Antibody substitutions against a Prevotella histicola leucine-rich repeat protein

Target sequence: MSNLEEVWIPSTVKGCGRRMFLGCENLKNVIMLGDTPIGDDTLFNKDTAMRIPTKLCIYVPDKALNTYKKTWMNYKYVDRVHPMSEYHS

Starting antibody Fv, numbered sequentially along each chain: VH: EVQLVESGGGLVQPGGSLRLSCAASGFTISDELMHWVRQAPGKGLEWVASFDPEDGYTYYADSVKGRFTISADTSKNTAYLQMNSLRAEDTAVYYCARSVKSDVFAYWGQGTLVTVSS VL: DIQMTQSPSSLSASVGDRVTITCRASQSIYIFLAWYQQKPGKAPKLLIYSASNLQSGVPSRFSGSRSGTDFTLTISSLQPEDFATYYCQQAREVPFTFGQGTKVEIK

A model of the two together, with the target as the first chain:
């Protein structure tokens, strides 16, 4: 999965296993279709910048933006969160 | 309670090799991220490498990539920094550190001096 | 890479003075900034993490603040044990980088 650049997370997903994006060094875009943030505590291994792709952006529904930022406020990827309206393929 | 003790520093010629040790007590190193930070005499701090002992994942500063290797022996609760192809600009006090709050260095050893000189 | 520009490089102050040290990031680092104190011959000591959170055991005269990419360490009333060199460090992305340091000296 090292060549994966984009992934779409359906609104029906409520939790993910830890490290679901481990080894996705080229990941640029994660599109979250759900209004409720995933409840798991990490999308990457441990809460460290060394595991997060440098160019990563996470797009969330515009109306849910503040909910995602509040729920994820203690994670190192929180400042990667953007409104879906900014997404351009 | 938490202690980090570096050893293995010394005088070495350019192109030489040296292995630093960081013996940890008061915590299990596989539970935490471990780091090496160096400080040239009279200069500021420079991050060198980070390591997750649990799965062996590493990240190195560009200035040391390909020359330095970080590792651990979890049975000895000890991290290592293997330094090869040493250069004069590698002269520094080398600290090992443990992070809390991700990538913030709350626990430091006392440092070990590496001098690279002819 | 994110550069951390720290100022001043040195300052002289008296016991009781209010001391302010600034650090500017070359790009957004959100709140991921730490402050350290280092005395000669000693390892650095963590003072502040996440821009404004006081590390356990650090006196309340130390505080940190953020305005955009500008970060400030303040010592409200300088004590004799506070004469040291201070460093900021960004923790937003590898490579982790430090400011060049600010030496606080006796006036």
């Amino acid at each position: 999965m090292s060549n994966l650049e984009e992934v779409w997370i359906p609104s029906t997903v409520k939790g993910c296993g830890r490290r679901m994006f481990l080894g996705c060094e080229n990941l640029k875009n994660v599109i979250m279709l759900g209004d409720t943030p995933i409840g798991d505590d990490t999308l990457f291994n441990k809460d460290t910048a060394m595991r997060i792709p440098t160019k990563l952006c996470i797009y969330v529904p515009d109306k849910a933006l503040n909910t995602y930022k509040k729920t994820w406020m203690n994670y190192k990827y929180v400042d990667r969160v953007h409104p879906m309206s900014e997404y351009h393929s | 309670e938490v202690q980090l003790v570096e050893s293995g520093g010394g005088l070495v010629q350019p192109g030489g090799s040296l292995r630093l040790s960081c013996a940890a007590s008061g915590f299990t190193i596989s539970d935490e991220l471990m780091h090496w930070v160096r400080q040239a005499p009279g200069k500021g701090l420079e991050w060198v490498a980070s390591f997750d002992p649990e799965d062996g994942y590493t990240y190195y500063a560009d200035s040391v990539k390909g020359r330095f290797t970080i590792s651990a022996d979890t049975s000895k609760n000890t991290a290592y920094l293997q330094m090869n192809s040493l250069r004069a600009e590698d002269t520094a006090v080398y600290y090992c550190a443990r992070s809390v709050k991700s990538d913030v260095f709350a626990y430091w050893g006392q440092g070990t001096l590496v001098t690279v000189s002819s | 890479d994110i550069q951390m520009t720290q100022s001043p490089s040195s300052l002289s102050a008296s016991v009781g003075d209010r001391v302010t040290i600034t650090c500017r990031a070359s790009q957004s680092i959100y709140i991921f900034l730490a402050w350290y104190q280092q005395k000669p011959g000693k390892a650095p000591k963590l003072l502040i993490y996440s821009a404004s959170n006081l590390q356990s055991g650090v006196p309340s005269r130390f505080s940190g603040s953020r305005s955009g990419t500008d970060f400030t360490l303040t010592i409200s009333s300088l004590q004799p044990e506070d004469f040291a060199t201070y460093y900021c460090q960004q923790a937003r992305e590898v490579p982790f980088t430090f400011g060049q340091g600010t030496k606080v000296e006796i006036k």

All structures and outcomes here are computed predictions, not measurements.

1. Light-chain F96, in CDR-L3, rests against target A49. How would F96→R change the interaction? Prediction: It would weaken it greatly, and the starting design remains the current lead. The mutant cannot be placed reliably on the target, probably because a charged side chain suits this nonpolar contact poorly.

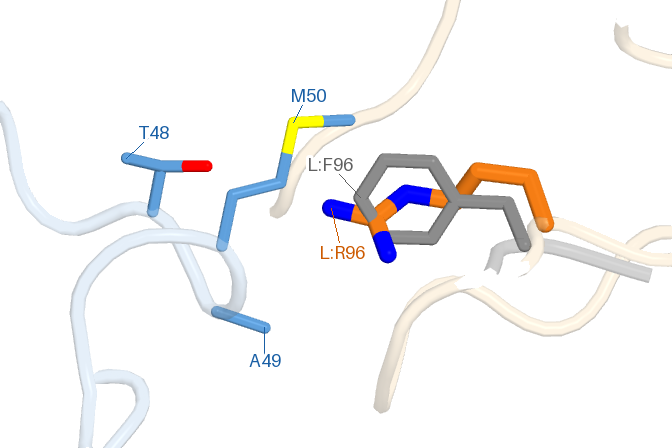
Light-chain F96→R near target T48, A49 and M50, with the old side chain gray, the new one orange and target residues blue. Throughout, dashed lines are the polar contacts of just the one model drawn; the text goes by what most predictions agree on, which may be fewer bonds.

2. Light-chain Y30, in CDR-L1, lies against target V78 and D79. Does Y30→L raise, lower or preserve binding? Prediction: It lowers it. Leucine only grazes target M73, Y75 and V78, and new contacts from its neighbors to target N74 apparently do not compensate. Tyrosine's broad ring may cover this helical patch better.

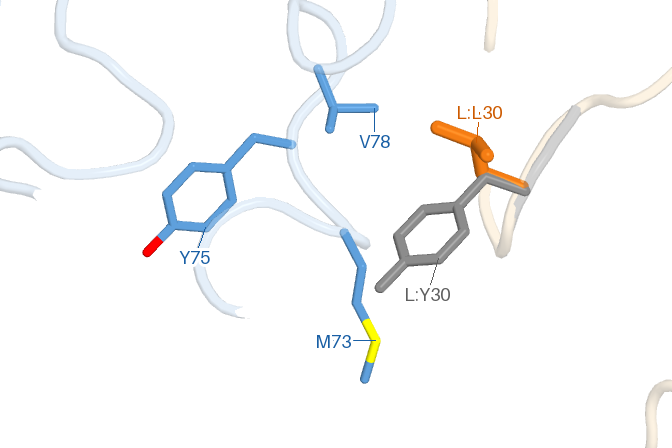
Light-chain Y30→L near target M73, Y75 and V78.

3. Light-chain R92, in CDR-L3, forms a salt bridge with target D79 and lies against the like-charged target R80. Does R92→A tend to improve or spoil binding? Prediction: It tends to spoil it. Alanine merely brushes target A49. Losing the bridge and the packing seems to outweigh any relief from repulsion.

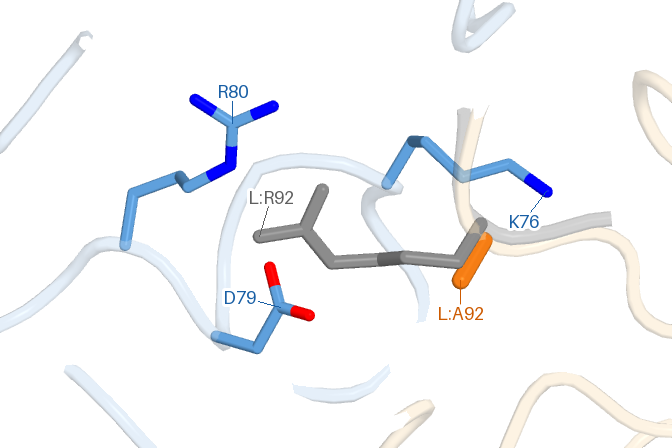
Light-chain R92→A near target K76, D79 and R80.

4. Heavy-chain D52, in CDR-H2, forms salt bridges with target K46 and R51. True or false: the D52→S mutant binds less tightly than the current lead? Prediction: True, much less tightly. Serine hardly reaches target D47, and the antibody shifts, with heavy-chain E54 and D55 now pairing with target R18 and R19, respectively. The aspartate's charge likely anchors the loop.

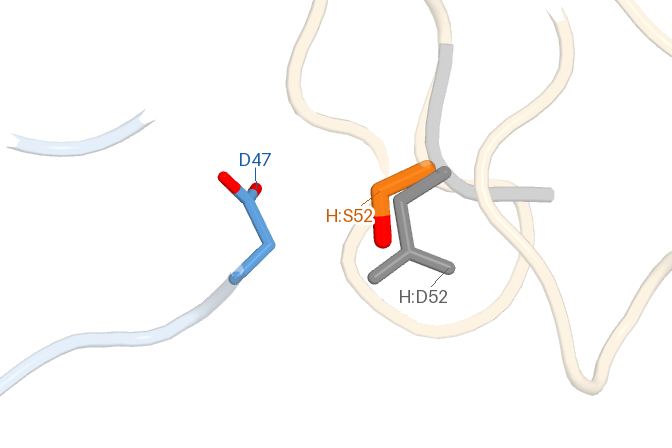
Heavy-chain D52→S near target D47.

5. Light-chain R92 pairs with target D79, while light-chain V94 touches target M50. How is binding affected by R92→Y with V94→L? Prediction: Very negatively. No dependable complex emerges. Tyrosine cannot supply the salt bridge and leucine may crowd the methionine, but their effects cannot be separated.

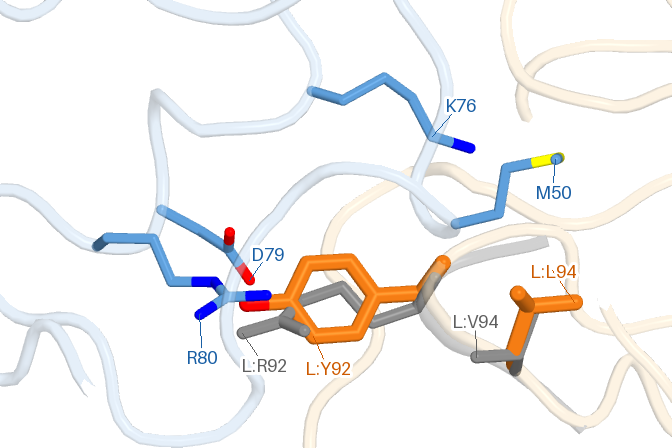
Light-chain R92→Y and V94→L near target M50, D79 and R80.

6. Heavy-chain S50, in CDR-H2, sits against target M50. How would S50→R change the interaction? Prediction: It would weaken it severely. The mutant's position on the target is uncertain. Arginine is probably too large for the space beside the methionine.

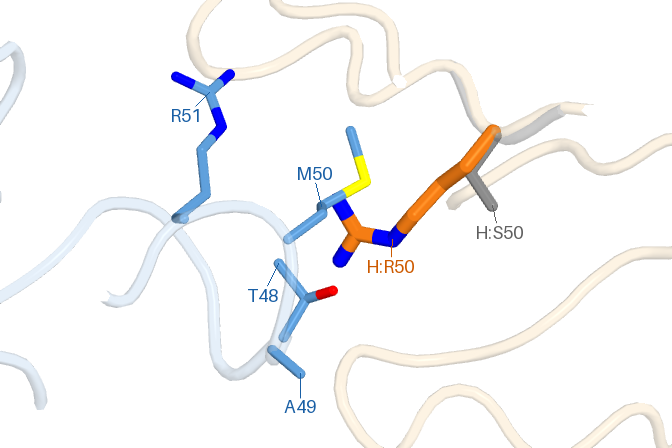
Heavy-chain S50→R near target A49, M50 and R51.

7. Light-chain R92 and F96 contact target D79 and A49, respectively. Does R92→A with F96→P raise, lower or preserve binding? Prediction: It lowers it sharply. The salt bridge disappears, proline meets target M50, and heavy-chain Y57 leaves that methionine for target E25. R92→A alone costs less, so the proline probably adds to the damage.

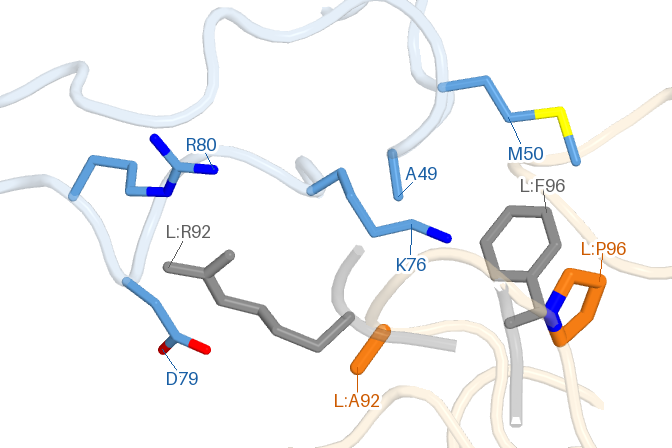
Light-chain R92→A and F96→P near target A49, M50 and D79.

8. Heavy-chain S50 touches target M50, and light-chain Y30 covers target V78 and D79. Does S50→R with Y30→F tend to improve or spoil binding? Prediction: It tends to spoil it badly, leaving no trustworthy binding geometry. S50→R does the same alone, so this says little about Y30→F.

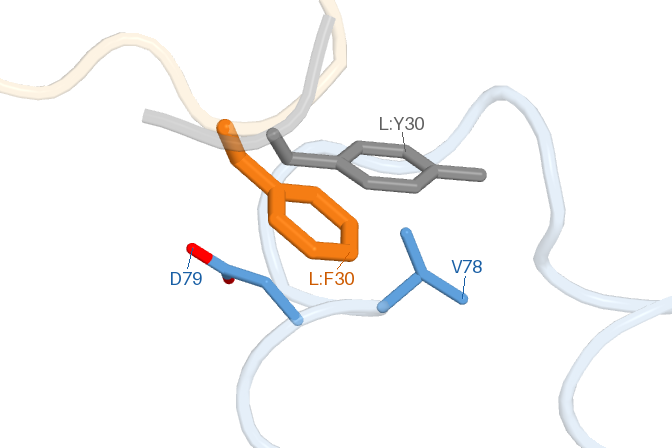
Light-chain Y30→F near target V78 and D79.

9. Heavy-chain L33, in CDR-H1, touches target K46 and T48, while light-chain Y30 meets target V78 and D79. True or false: the mutant with L33→Y and Y30→S binds less tightly than the current lead? Prediction: True. The new tyrosine contacts target T48 and M50, serine keeps only D79, and heavy-chain D52 and E54 lose their bridges to target K46. Either substitution could be responsible.

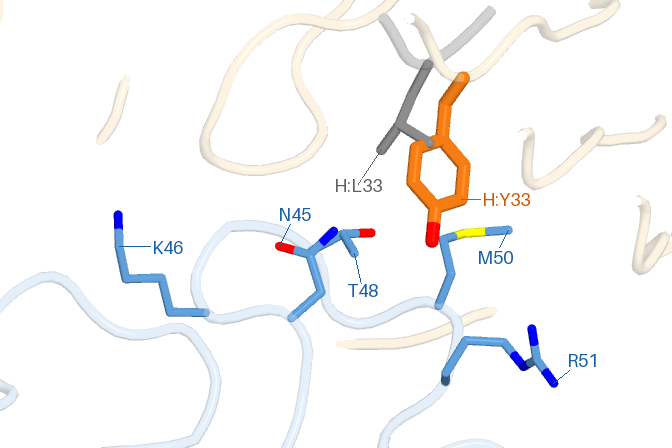
Heavy-chain L33→Y near target K46, T48 and M50.

10. Heavy-chain D31, in CDR-H1, grazes target K46, and heavy-chain S102, in CDR-H3, hydrogen-bonds to the backbone of target D47. How is binding affected by D31→R with S102→N? Prediction: Positively, and this mutant becomes the current lead. The arginine finds no lasting partner, while the asparagine's backbone hydrogen-bonds to target K76. Heavy-chain E54 loses its bridge to target R19. The new bond may help, but neither substitution is tested alone.

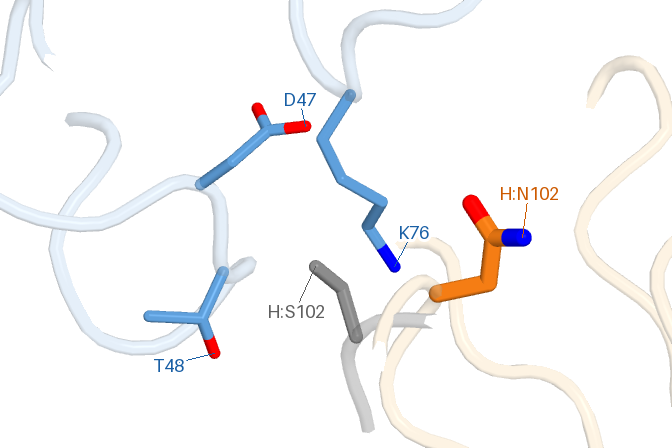
Heavy-chain S102→N near target D47, T48 and K76.

11. Heavy-chain E54, in CDR-H2, pairs with target K46, and light-chain F32, in CDR-L1, lies against target K76. How would E54→L with F32→I change the interaction? Prediction: It would weaken it greatly. The complex cannot be modelled with confidence. Losing the acid, the aromatic face against the lysine, or both could explain this.

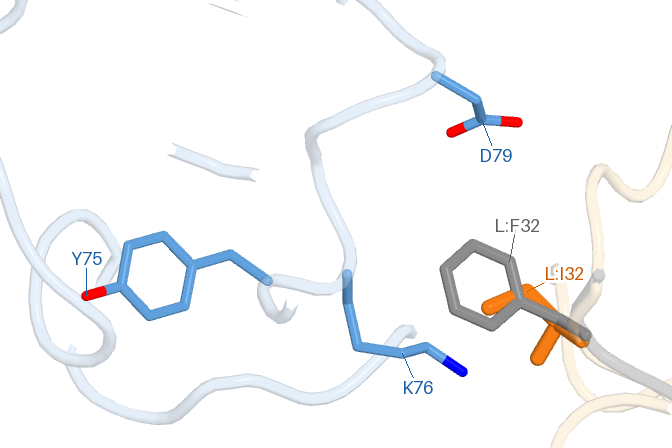
Light-chain F32→I near target Y75, K76 and D79.

12. Light-chain R92 still bridges to target D79 and touches R80. Does R92→K raise, lower or preserve binding? Prediction: It lowers it. Lysine keeps the bridge and stays near the charge of target R80, but no longer packs against that residue. Charge alone seems insufficient, and arginine's broad, flat tip may fit better.

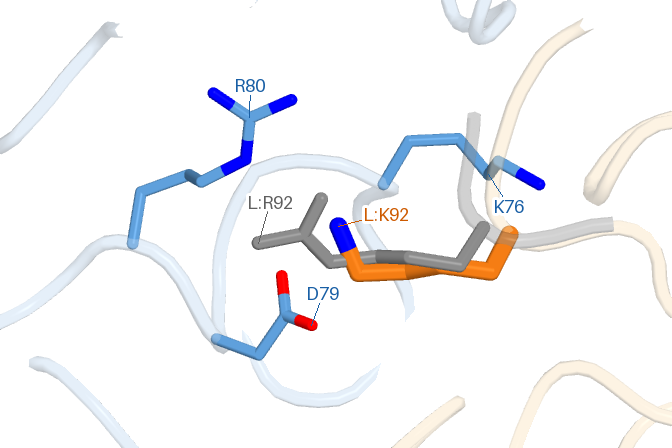
Light-chain R92→K near target K76, D79 and R80.

13. Heavy-chain S50 adjoins target M50. Does S50→F tend to improve or spoil binding? Prediction: It tends to spoil it badly. The ring meets target T48 instead, and heavy-chain N102 loses its bond to target K76. Since arginine also fares poorly here, size is the likely problem.

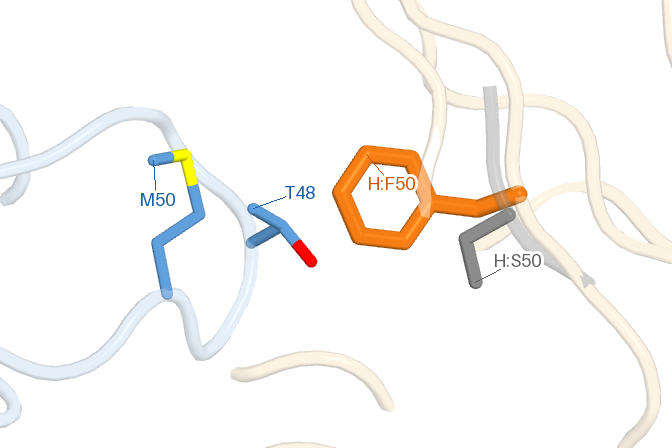
Heavy-chain S50→F near target T48 and M50.

14. Heavy-chain D55, in CDR-H2, forms a salt bridge with target R51. True or false: the D55→S mutant binds less tightly than the current lead? Prediction: True, by a wide margin. Serine holds no stable contact, heavy-chain D52 loses its bridge to target K46, and heavy-chain Y57 lets go of target M50. This acid appears to steady the whole loop on the target.

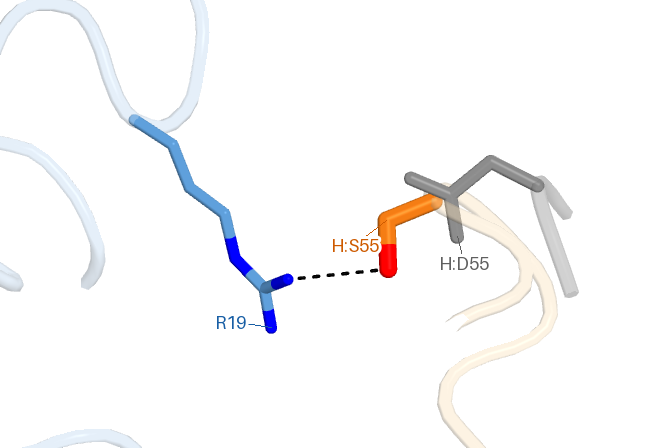
Heavy-chain D55→S near target R19.

15. Light-chain F32 lies against target K76. How is binding affected by F32→W? Prediction: Positively, making this mutant the current lead. Tryptophan keeps the lysine contact and hydrogen-bonds to target D79, probably through the ring NH that phenylalanine lacks. Heavy-chain K101 also gains a bond to the backbone of target N74, while heavy-chain N102 loses its bond to target K76.

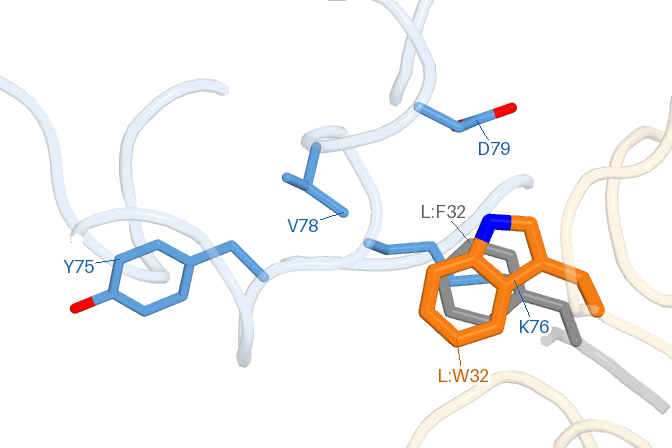
Light-chain F32→W near target K76, V78 and D79.

16. Heavy-chain K101, in CDR-H3, bonds to the backbone of target N74, and light-chain W32 engages target K76 and D79. How would K101→S with W32→F change the interaction? Prediction: It would weaken it. The hydrogen bonds to target N74 and D79 vanish, although heavy-chain N102 regains its bond to target K76. Undoing the tryptophan's gain may be explanation enough, so the lysine's share is unclear.

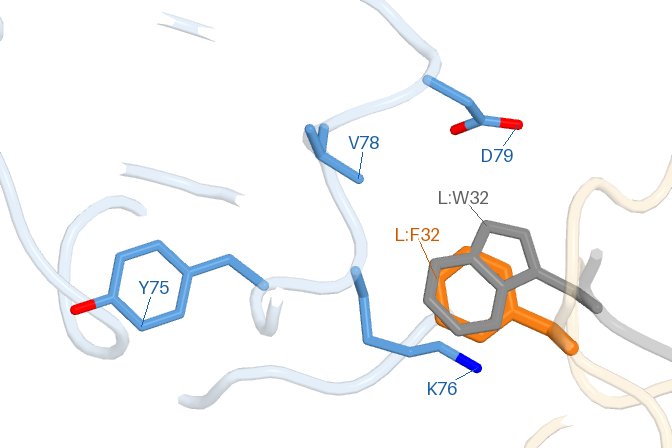
Light-chain W32→F near target K76, V78 and D79.

17. Heavy-chain N102 now only brushes target K76, whereas heavy-chain D103 bridges to that lysine and hydrogen-bonds to target T48 and the A49 backbone. Does N102→D with D103→M raise, lower or preserve binding? Prediction: It lowers it drastically, and no reliable arrangement is found. Methionine cannot reproduce that polar network, and an acid next door apparently cannot stand in, though neither substitution is isolated.

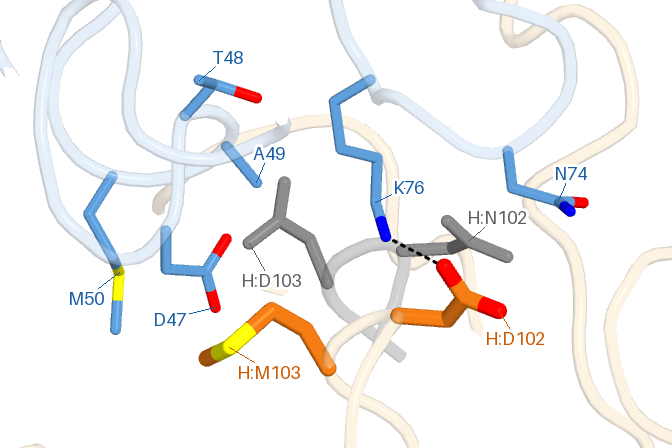
Heavy-chain N102→D and D103→M near target T48, A49 and K76.

18. Heavy-chain Y57, in CDR-H2, lies against target M50 and R51 and hydrogen-bonds to the M50 backbone. Does Y57→F tend to improve or spoil binding? Prediction: It seems to do neither, and the current lead stands. Phenylalanine loses the hydrogen bond but keeps the packing, suggesting that the ring matters more than the hydroxyl.

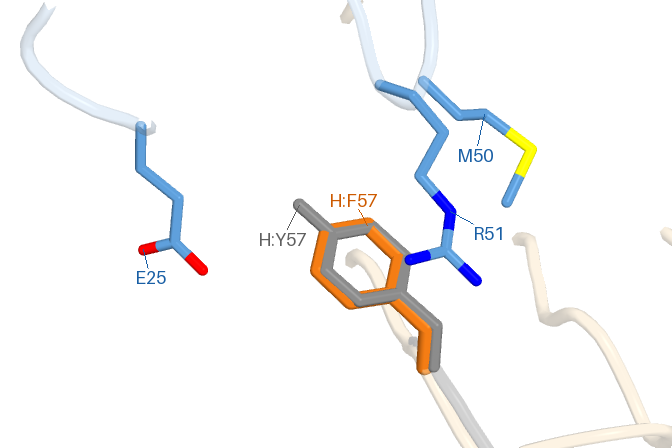
Heavy-chain Y57→F near target E25, M50 and R51.

The best design overall is mutant 15, which carries heavy-chain D31→R and S102→N and light-chain F32→W. It is predicted to bind far better than the starting design, with a confidently modelled interface.

Final sequence: VH: EVQLVESGGGLVQPGGSLRLSCAASGFTISRELMHWVRQAPGKGLEWVASFDPEDGYTYYADSVKGRFTISADTSKNTAYLQMNSLRAEDTAVYYCARSVKNDVFAYWGQGTLVTVSS VL: DIQMTQSPSSLSASVGDRVTITCRASQSIYIWLAWYQQKPGKAPKLLIYSASNLQSGVPSRFSGSRSGTDFTLTISSLQPEDFATYYCQQAREVPFTFGQGTKVEIK

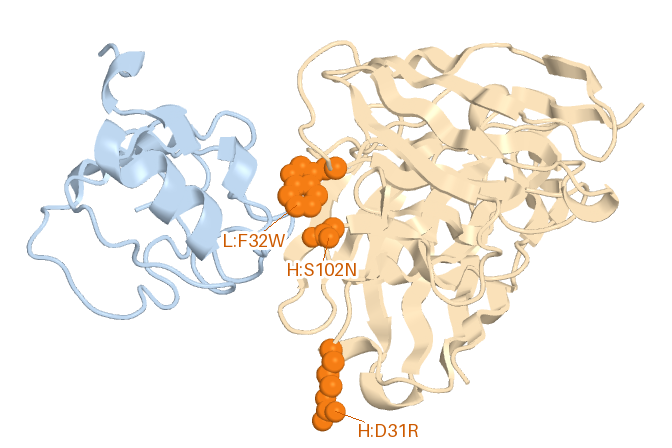
The final complex, with the target pale blue, the antibody pale orange and side chains that differ from the start as orange spheres.

Along the target's K46 to R51 loop, the predictions favor acids facing the basic residues: heavy-chain D52 and D55, and possibly E54. Heavy-chain D103 also appears worth keeping, since it ties target T48 and A49 to K76. Around target A49 and M50, they favor a small side chain at heavy-chain 50 and aromatic rings at heavy-chain 57 and light-chain 96.

At target K76 and the V78 to R80 helix, they favor tyrosine at light-chain 30, arginine at light-chain 92, and tryptophan at light-chain 32, which offers both packing and a hydrogen-bond donor. Heavy-chain R31 and N102 are supported only as a pair. The changes to avoid are neutralizing the CDR-H2 aspartates, adding bulk at heavy-chain 50, putting arginine or proline at light-chain 96, and replacing light-chain R92, even with lysine.